# Tuning a minibinder against a YbaK domain protein

The target is the YbaK/aminoacyl-tRNA synthetase-associated domain-containing protein from Paraferrimonas sedimenticola.

Target sequence: MQHAPLASSRCADVLGVERPGVRLKNLFLRDNYGRQHFILVIPYDKQVDLKALSKQMQLSRLGFASKERLARYLATEPGHLSLLNWWADKQHAVKLWLDESLDPQQIWQCHPFDNRYTALVDPQQRLAFFRALKRQPQVISVPSIRE

Starting binder: MSFIFIFDEDPSELAESLKKKVEKKIEDIKKGELPKEEKESRMEAFLIVIKIVFNQILEKMKKNGDSDEEVEKVIEVFKKIYKKVMDIINQ

Folding the sequences together gives this model.
Amino acid sequence: MQHAPLASSRCADVLGVERPGVRLKNLFLRDNYGRQHFILVIPYDKQVDLKALSKQMQLSRLGFASKERLARYLATEPGHLSLLNWWADKQHAVKLWLDESLDPQQIWQCHPFDNRYTALVDPQQRLAFFRALKRQPQVISVPSIRE
Amino acid sequence: MSFIFIFDEDPSELAESLKKKVEKKIEDIKKGELPKEEKESRMEAFLIVIKIVFNQILEKMKKNGDSDEEVEKVIEVFKKIYKKVMDIINQ
């Protein structure tokens, strides 16, 4: 059967008992003038030091882009962003930055459409995605706020 | 490779819901003023995402023992999406 509300607890039990793959945080950034935009992908637990990152990348002060910019450039909304949304960047106006601390040999948890879905995306699938787009992310060192 | 399937939805209803979202995004790509090669690249990348999701839905259904009839309904949804994408790529 189907489809019943109780099936949600069974689906959650099967999927939620083990959640393989690295949990990610996906941030949409812009420079101080709003002329450049970036998807920054970091480990879920990491807190990025935007001031340090701005210096490292020789950019004006980086900040979080608005929900209006997120919709305009990537056709998505807050909380739904993943690296897979890079396919929606039709203007090639958004750079994709991957934190070098992310293990490229691991499975990553990515939202394929919205935050109700989580796909497990292995290294070969990520490579195929970037090759199909004919775009390559930049792997960067991402400074964190020390605790 | 396992798909994390967080929602308690009937697989056929989930597939139809995803179909609606996918078709809307396909229409947005078609309407754009992008060069043909750029539309093809974005459609190919998008198709990879769709394949990942549907393959994982189907694997989950088979693991849960869903009927062949229910599995076939989901496969038909994917085939319709795939055809629509390939028609755009091959134009």

All structures and binding outcomes here are computational estimates, and none has been measured.

## The two helices

Round 1. What happens when the starting binder takes histidine in place of Lys21 and arginine in place of Lys60?

Prediction: Predicted affinity is much higher, and this becomes the running best. In the binder's first helix, Lys21 forms a salt bridge with target Asp114. Histidine hydrogen-bonds to that aspartate and also rests against target Phe113. Position 60 makes no lasting contact either way. The binder shifts, and its Ile6 gains a backbone hydrogen bond with target Thr118. That new fit may matter, but neither mutation can be credited alone.

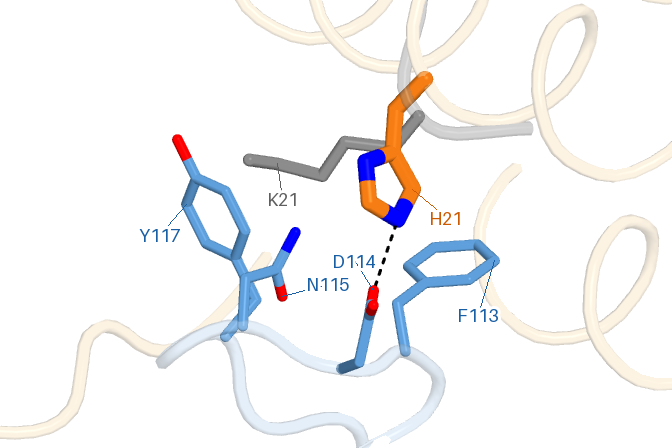
Histidine (orange) in place of binder Lys21 (gray), with target Phe113, Asp114, Asn115 and Tyr117 in blue. Throughout, dashed lines are the polar contacts of just the one model drawn; the text follows the consensus of the predictions, so the two can differ.

Round 2. What follows from proline in place of Glu33, in the loop between the binder's helices, and alanine in place of Ser41, in the second helix?

Prediction: Predicted affinity decreases sharply, so both are dropped. Position 33 has no stable contact before or after. Ser41 lies against target Leu133, whereas alanine only grazes target Ala132. The binder moves, and its Met1 and Ile4 lose contacts. Proline restricts the backbone and might alter how the helices sit, though the contacts do not establish this.

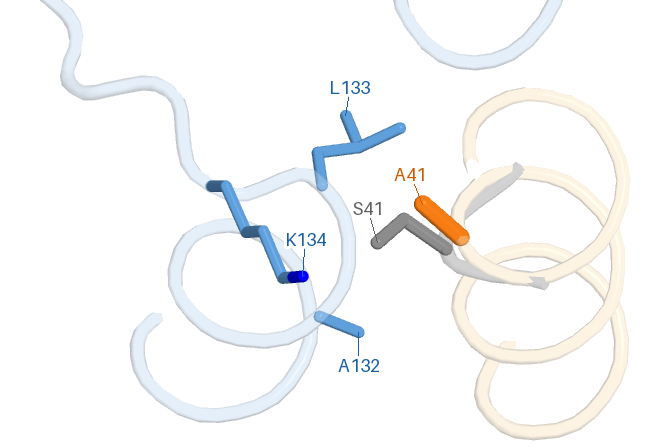
Alanine in place of binder Ser41, near target Ala132, Leu133 and Lys134.

Round 3. How does the binder fare with serine in place of Leu18, phenylalanine in place of Ile29 and histidine in place of Arg42?

Prediction: Predicted affinity increases, and all three join the running best. In the first helix, Ser18 gives up target Tyr117 but keeps Phe113 and hydrogen-bonds to Asn115. Phe29 retains target Trp87 and adds Lys90, including a backbone hydrogen bond. In the second helix, His42 preserves arginine's contacts with target Trp87 and Lys90 and also reaches Leu133. The new rings plausibly cover this patch more fully, although their separate contributions are unknown.

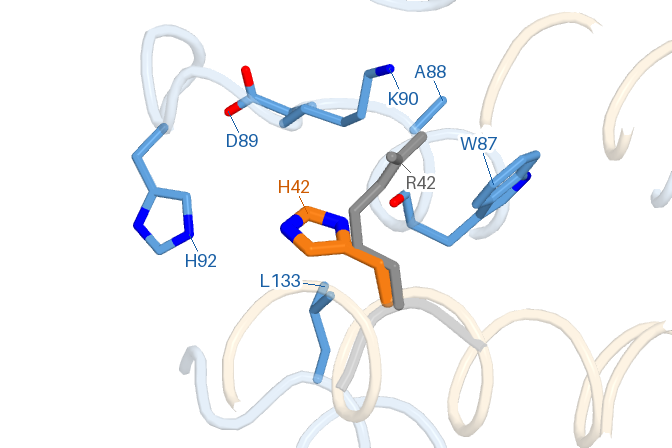
Histidine in place of binder Arg42, with target Trp87, Lys90, His92 and Leu133.

Round 4. Suppose the binder has asparagine in place of Lys25, alanine in place of Ser41 and glycine in place of Ala45. What then?

Prediction: The set is predicted to be tolerated, without a gain, and the running best stands. Asn25 still touches target Trp87 but loses lysine's salt bridge to Asp114 and hydrogen bond to the Ala75 backbone. Binder Lys24 picks up the salt bridge, perhaps compensating. Gly45 only skims the hydrophobic surface that alanine occupies. Ala41 stays against target Leu133, and its tolerance here makes proline the likelier culprit in round 2.

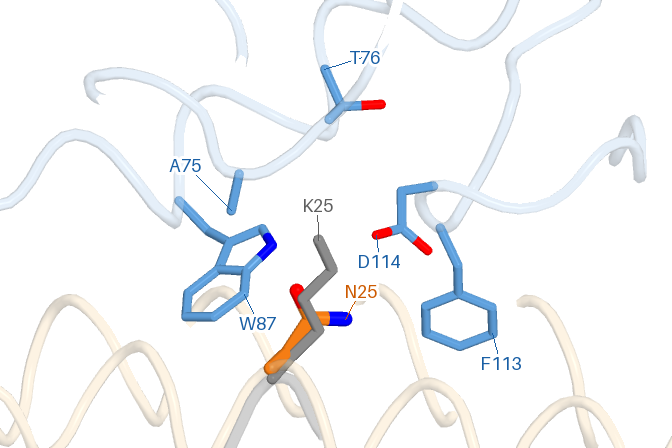
Asparagine in place of binder Lys25, with target Ala75, Trp87 and Asp114.

Round 5. What about alanine in place of Leu14, lysine in place of His21 and isoleucine in place of Val49, all in the binder's helices?

Prediction: The combination is predicted to be advantageous and becomes the running best. Ala14 still meets target Tyr117. Lys21 keeps histidine's neighbours while adding a salt bridge to target Asp114 and a hydrogen bond to its backbone. Ile49 touches target Leu84, Pro112, Phe113 and Phe129, as valine does, and extends to Trp87. Its extra carbon may fill this hydrophobic hollow better. Lysine's return also suggests that histidine is not essential at position 21.

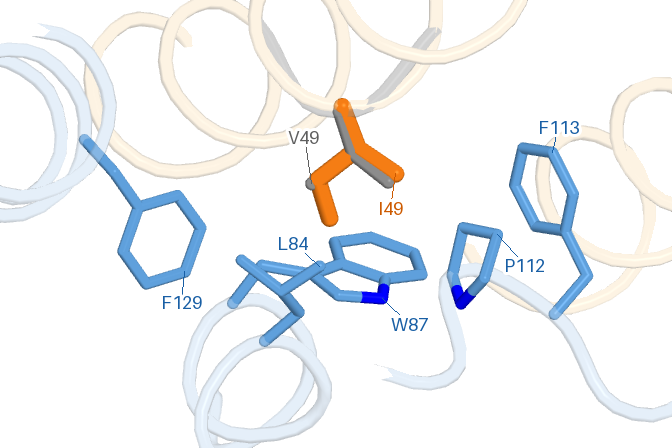
Isoleucine in place of binder Val49, among target Leu84, Trp87, Pro112, Phe113 and Phe129.

## The binder's N-terminal segment

Round 6. How does the binder respond to glutamine in place of Met1, alanine in place of Ser2 and isoleucine in place of Phe3?

Prediction: Predicted affinity is about the same, and none is kept. Phe3 lies among target Gly79, His80, His111, Arg116 and Tyr117, while isoleucine settles against Arg23 and Thr118. Position 1 likewise trades target Arg116 for Arg23, and position 2 loses a faint contact. The tail seems to have another, comparable resting place.

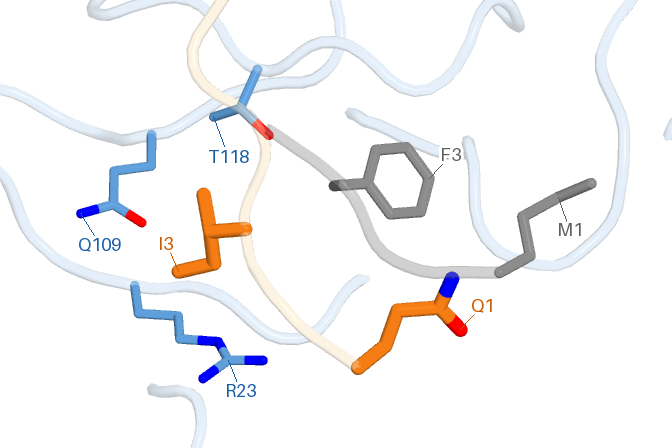
Isoleucine in place of binder Phe3 and glutamine in place of Met1, with the old binder laid onto the new pose beside target Arg23, Gln109 and Thr118.

Round 7. And with leucine in place of Phe3, lysine in place of His42 and glycine in place of Ala45 in the binder?

Prediction: These are predicted to be tolerated, leaving the running best unchanged. Leu3 finds target Arg23 and Thr118, just as isoleucine does. Lys42 exchanges a hydrogen bond to the target's Trp87 backbone for one to His92, and Gly45 makes only glancing contact. The new interactions may roughly offset those lost.

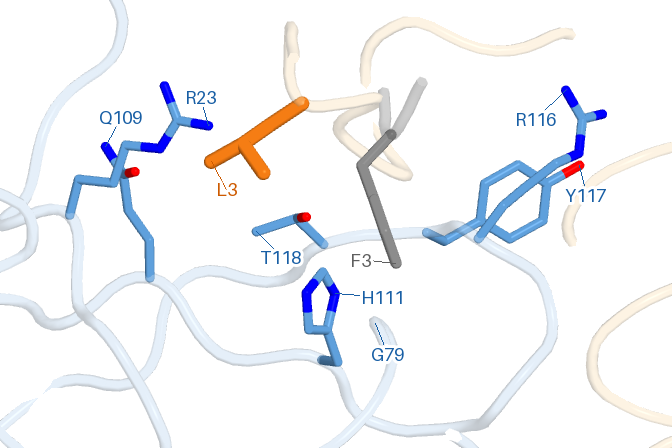
Leucine in place of binder Phe3, with target Arg23, His111, Arg116 and Thr118.

## Around target Trp87 and Lys90

Round 8. What is the effect on the binder of tyrosine in place of Phe29, serine in place of Ile52 and leucine in place of Arg60?

Prediction: Predicted affinity is lower, and the mutations are discarded. Tyr29 reproduces phenylalanine's contacts with target Trp87 and Lys90, and position 60 still has no steady partner. The clearest local change is in the second helix, where Ile52 covers target Val121 and Gln125 and the small, polar serine holds neither. That loss, along with a shift of the binder, is a plausible cause.

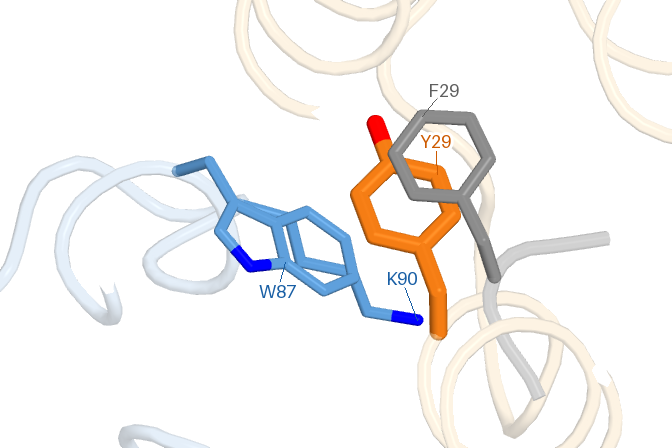
Tyrosine in place of binder Phe29, beside target Trp87 and Lys90.

Round 9. Where do arginine in place of Phe3 and glutamine in place of Phe29 take the binder?

Prediction: Predicted affinity decreases, so the running best stays. Arg3 hydrogen-bonds to target Gln109 but brings its positive charge close to target Arg23. Gln29 hydrogen-bonds to target Lys90 while losing Trp87. Charge repulsion, lost aromatic packing or both could outweigh the new bonds.

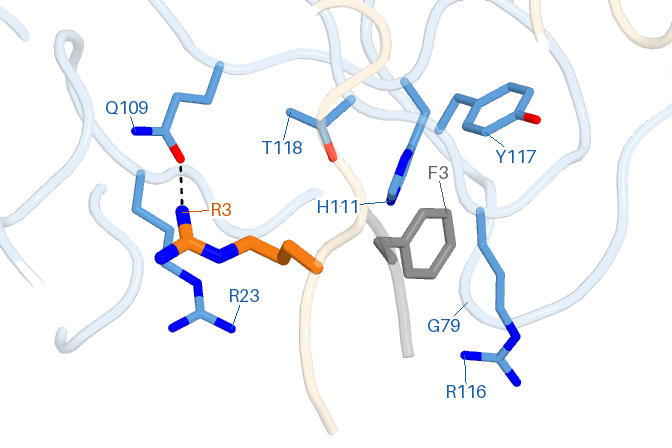
Arginine in place of binder Phe3, with target Arg23, Gln109 and Arg116.

Round 10. What if the binder's first helix carries methionine in place of Ser17, phenylalanine in place of Lys25 and leucine in place of Phe29?

Prediction: This is predicted to be severely damaging and is set aside. Met17 loses serine's hydrogen bond to target Asn115. Phe25 keeps target Trp87 but cannot make lysine's polar links to Ala75 and Asp114, and Leu29 no longer reaches that tryptophan. Round 4 tolerates losing the same lysine links, so the trouble more likely lies with bulk at position 25 or with the other two mutations.

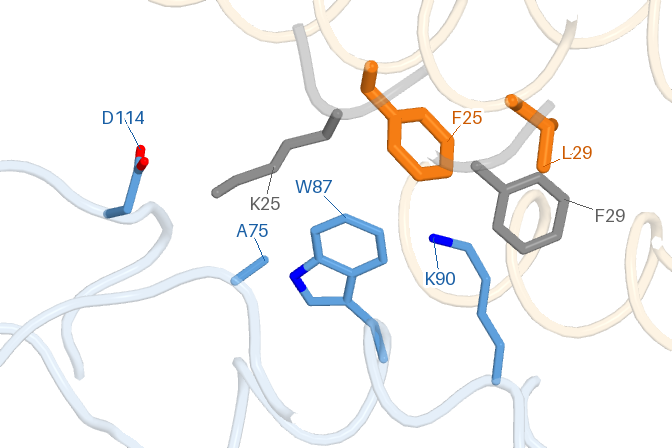
Phenylalanine in place of binder Lys25 and leucine in place of Phe29, with target Ala75, Trp87, Lys90 and Asp114.

## Along target Arg116 to Leu120

Round 11. What comes of isoleucine in place of Phe5, isoleucine in place of Ser17 and asparagine in place of Lys25 in the binder?

Prediction: Predicted affinity is lower, and nothing is carried forward. Phe5 spans target Gln109, Thr118 and Leu120, but isoleucine reaches only Thr118. Ile17 cannot hydrogen-bond to target Asn115 as serine does, and Asn25 again gives up the salt bridge. The binder also changes position. Since Asn25 is tolerated in round 4, suspicion falls more on positions 5 and 17.

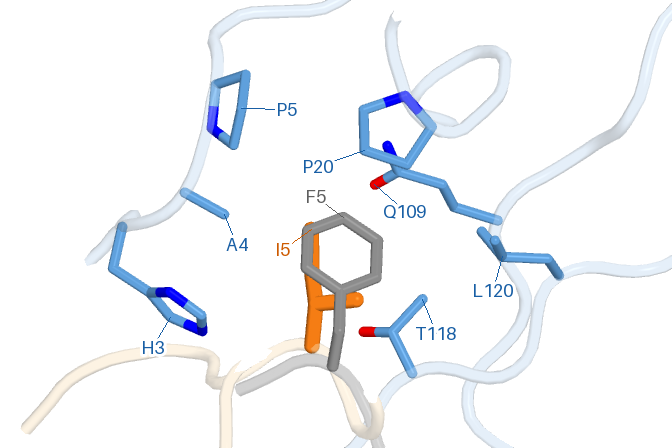
Isoleucine in place of binder Phe5, with target Gln109, Thr118 and Leu120.

Round 12. How do leucine in place of Ile4 and valine in place of Ser41 affect the binder?

Prediction: Predicted affinity is essentially unchanged, as is the running best. Leu4 preserves the backbone hydrogen bonds to target Arg116 and Thr118, stays against Tyr117 and adds Arg10. Val41 touches target Lys134 as well as Leu133, while binder Ala14 and His42 lose some contact. Position 4 pairs through its main chain, which probably lets a similar side chain serve equally well.

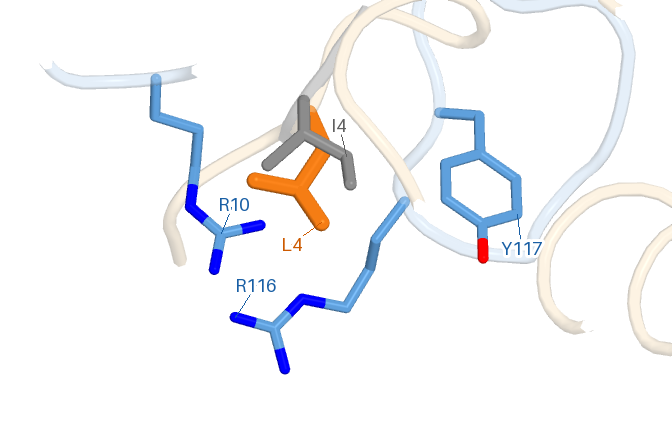
Leucine in place of binder Ile4, with target Arg10, Arg116 and Tyr117.

Round 13. What should we expect of a binder with tyrosine in place of Phe5, isoleucine in place of Ala45 and leucine in place of Ile48?

Prediction: Predicted affinity is far lower, and the set is rejected. The variant cannot be placed reliably on the target, so its contacts are unknown. In the running best, Ala45 sits against target Phe129 and Leu133, and Ile48 against target Ala128 and Phe129. A branched residue may crowd position 45, or the added hydroxyl may fit poorly at position 5, but both ideas are conjecture.

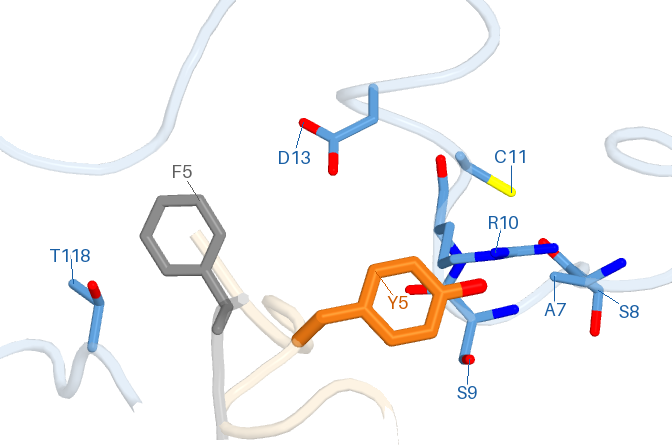
Tyrosine in place of binder Phe5, with the variant laid onto the earlier design's pose near target Arg10, Asp13 and Thr118.

Round 14. What about tyrosine in place of Phe3 and threonine in place of Ser18 in the binder?

Prediction: The pair is predicted to be tolerated but does not displace the running best. Tyr3 stays against target His111 and Arg116 and hydrogen-bonds to the Gly79 backbone, while letting go of His80 and Tyr117. Thr18 meets target Phe113 as serine does. This looks like an even trade of packing for a hydrogen bond.

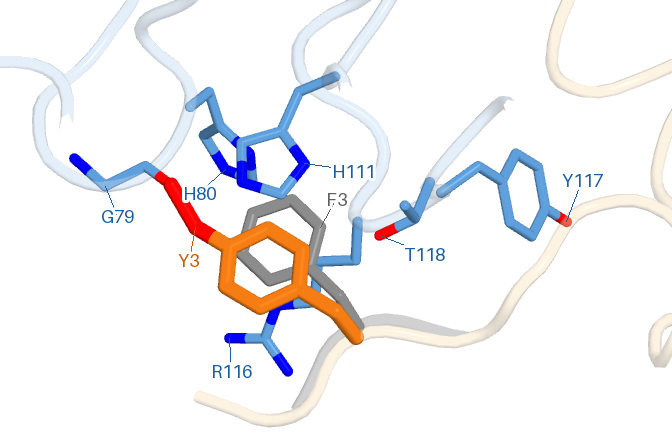
Tyrosine in place of binder Phe3, with target Gly79, His80, His111 and Arg116.

## Target Phe113 and the flanking patches

Round 15. How does the binder do with histidine in place of Ala14, tyrosine in place of Lys21 and phenylalanine in place of Leu34?

Prediction: These are predicted to be damaging and are left behind. His14 and Phe34 keep their respective target partners, Tyr117 and Lys90. Tyr21 retains only target Phe113, losing Asn115 and every link to Asp114, and the binder shifts. Lysine and histidine both engage that aspartate, so tyrosine's failure to do so may explain the decline.

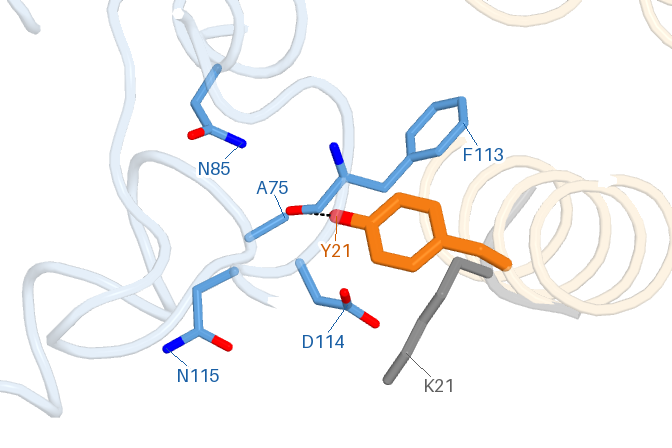
Tyrosine in place of binder Lys21, with target Phe113, Asp114 and Asn115.

Round 16. What happens with threonine in place of Ser2 and, in the binder's second helix, glutamate in place of Phe46?

Prediction: Predicted affinity decreases, and neither is adopted. Phe46 nestles against target Trp87 and Phe113, which glutamate hardly reaches. Position 2 loses only a light touch, although neighbouring binder Phe3 sheds contacts too. A carboxylate is costly to remove from water and probably suits this aromatic patch poorly.

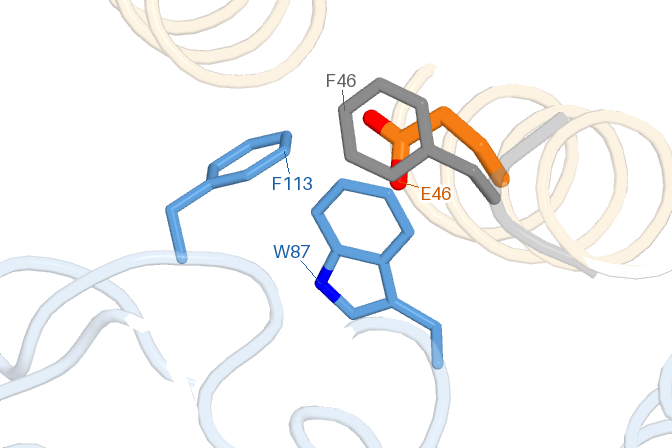
Glutamate in place of binder Phe46, beside target Trp87 and Phe113.

Round 17. And if the binder has leucine in place of Phe5 and aspartate in place of Phe29?

Prediction: Predicted affinity is much lower, so the running best holds. Leu5 keeps target Thr118 and finds Arg19, but leaves Gln109 and Leu120. Asp29 forms a salt bridge with target Lys90 while abandoning Trp87. The charge pair apparently cannot repay the removal of both rings.

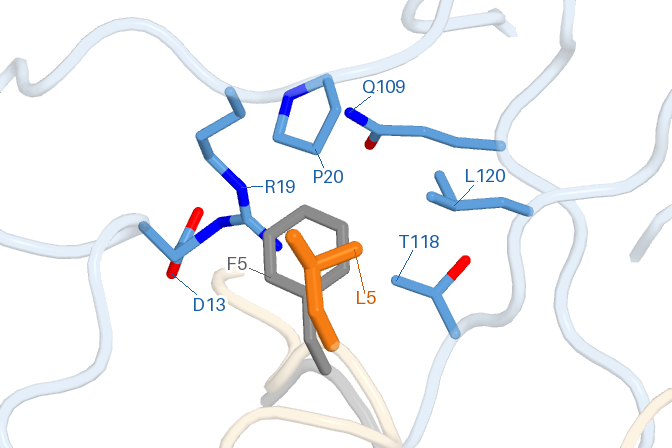
Leucine in place of binder Phe5, with target Arg19, Gln109, Thr118 and Leu120.

Round 18. What do alanine in place of Met1 and arginine in place of Phe46 do to the binder?

Prediction: They are predicted to be highly damaging and are not retained. Ala1 loses target Arg116. Arg46 still lies against target Trp87 and Phe113, but the binder moves and its Phe3 loses much of its packing. Taken with round 16, this suggests that charge of either sign is unwelcome at position 46, even when contact persists.

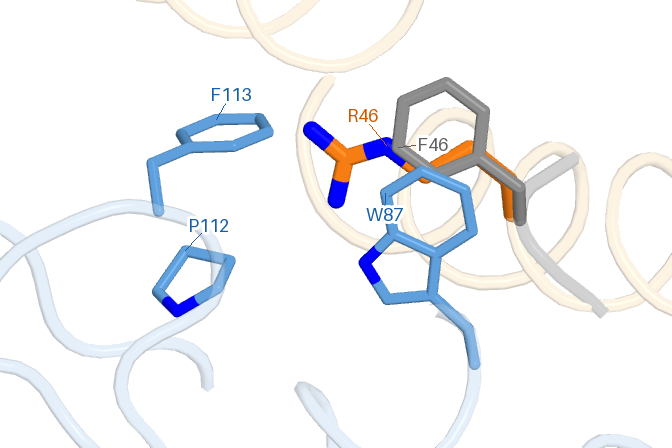
Arginine in place of binder Phe46, with target Trp87, Pro112 and Phe113.

Round 19. How does the binder respond to lysine in place of Ile4, asparagine in place of Glu13 and glycine in place of Lys25?

Prediction: Predicted affinity stays about level, and the running best remains. Lys4 keeps target Tyr117 and the backbone bond to Thr118, though not the one to Arg116. Position 13 has little contact to lose. Gly25 forfeits lysine's polar links and only brushes target Trp87, again suggesting that this salt bridge is dispensable.

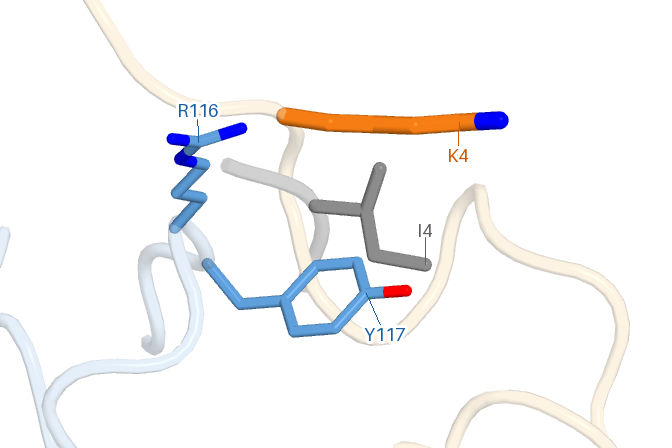
Lysine in place of binder Ile4, beside target Arg116 and Tyr117.

## The whole interface

The overall best design comes from round 5, with predicted affinity far higher than at the start. It carries Ala14, Ser18, Phe29, His42, Ile49 and Arg60, with position 21 back to its original lysine.

Final binder: MSFIFIFDEDPSEAAESSKKKVEKKIEDFKKGELPKEEKESHMEAFLIIIKIVFNQILERMKKNGDSDEEVEKVIEVFKKIYKKVMDIINQ

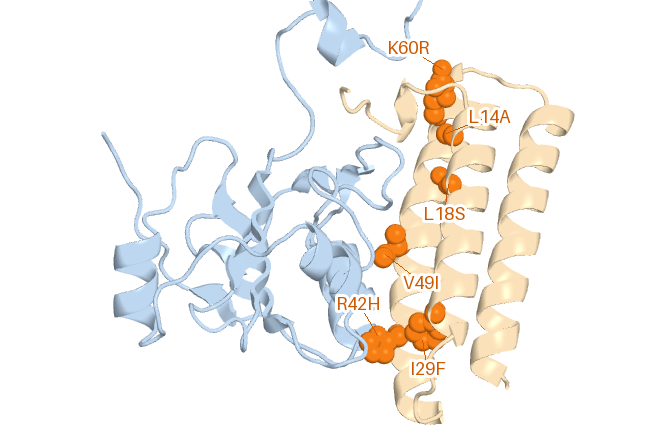
The final complex, with the target pale blue, the binder pale orange and side chains that differ from the start as orange spheres.

What does this target want from a binder? Every round combines mutations, so preferences at single positions are inferences. The predictions favor a hydrophobic face on the binder's second helix: Phe46 against target Trp87 and Phe113, Ile49 in the hollow by target Leu84 and Phe129, and Ile52 over target Val121, with a small residue at position 45. They also favor phenylalanine at binder position 29, joining target Trp87 to Lys90, and at position 5, across target Gln109, Thr118 and Leu120.

Among polar interactions, the predictions favor backbone pairing of binder residues 4 and 6 with target Thr118, a lysine or histidine at position 21 that engages target Asp114, and possibly Ser17 bonded to target Asn115. Binder positions 3, 4, 25 and 41 allow more variety.

The predictions weigh against charge at binder position 46, polar substitutes at 29 and 52, bulk at 45, replacing Phe5, and a positive charge near target Arg23. Where there is a choice, they favor preserving the packing around target Trp87 over trading it for a new hydrogen bond or salt bridge.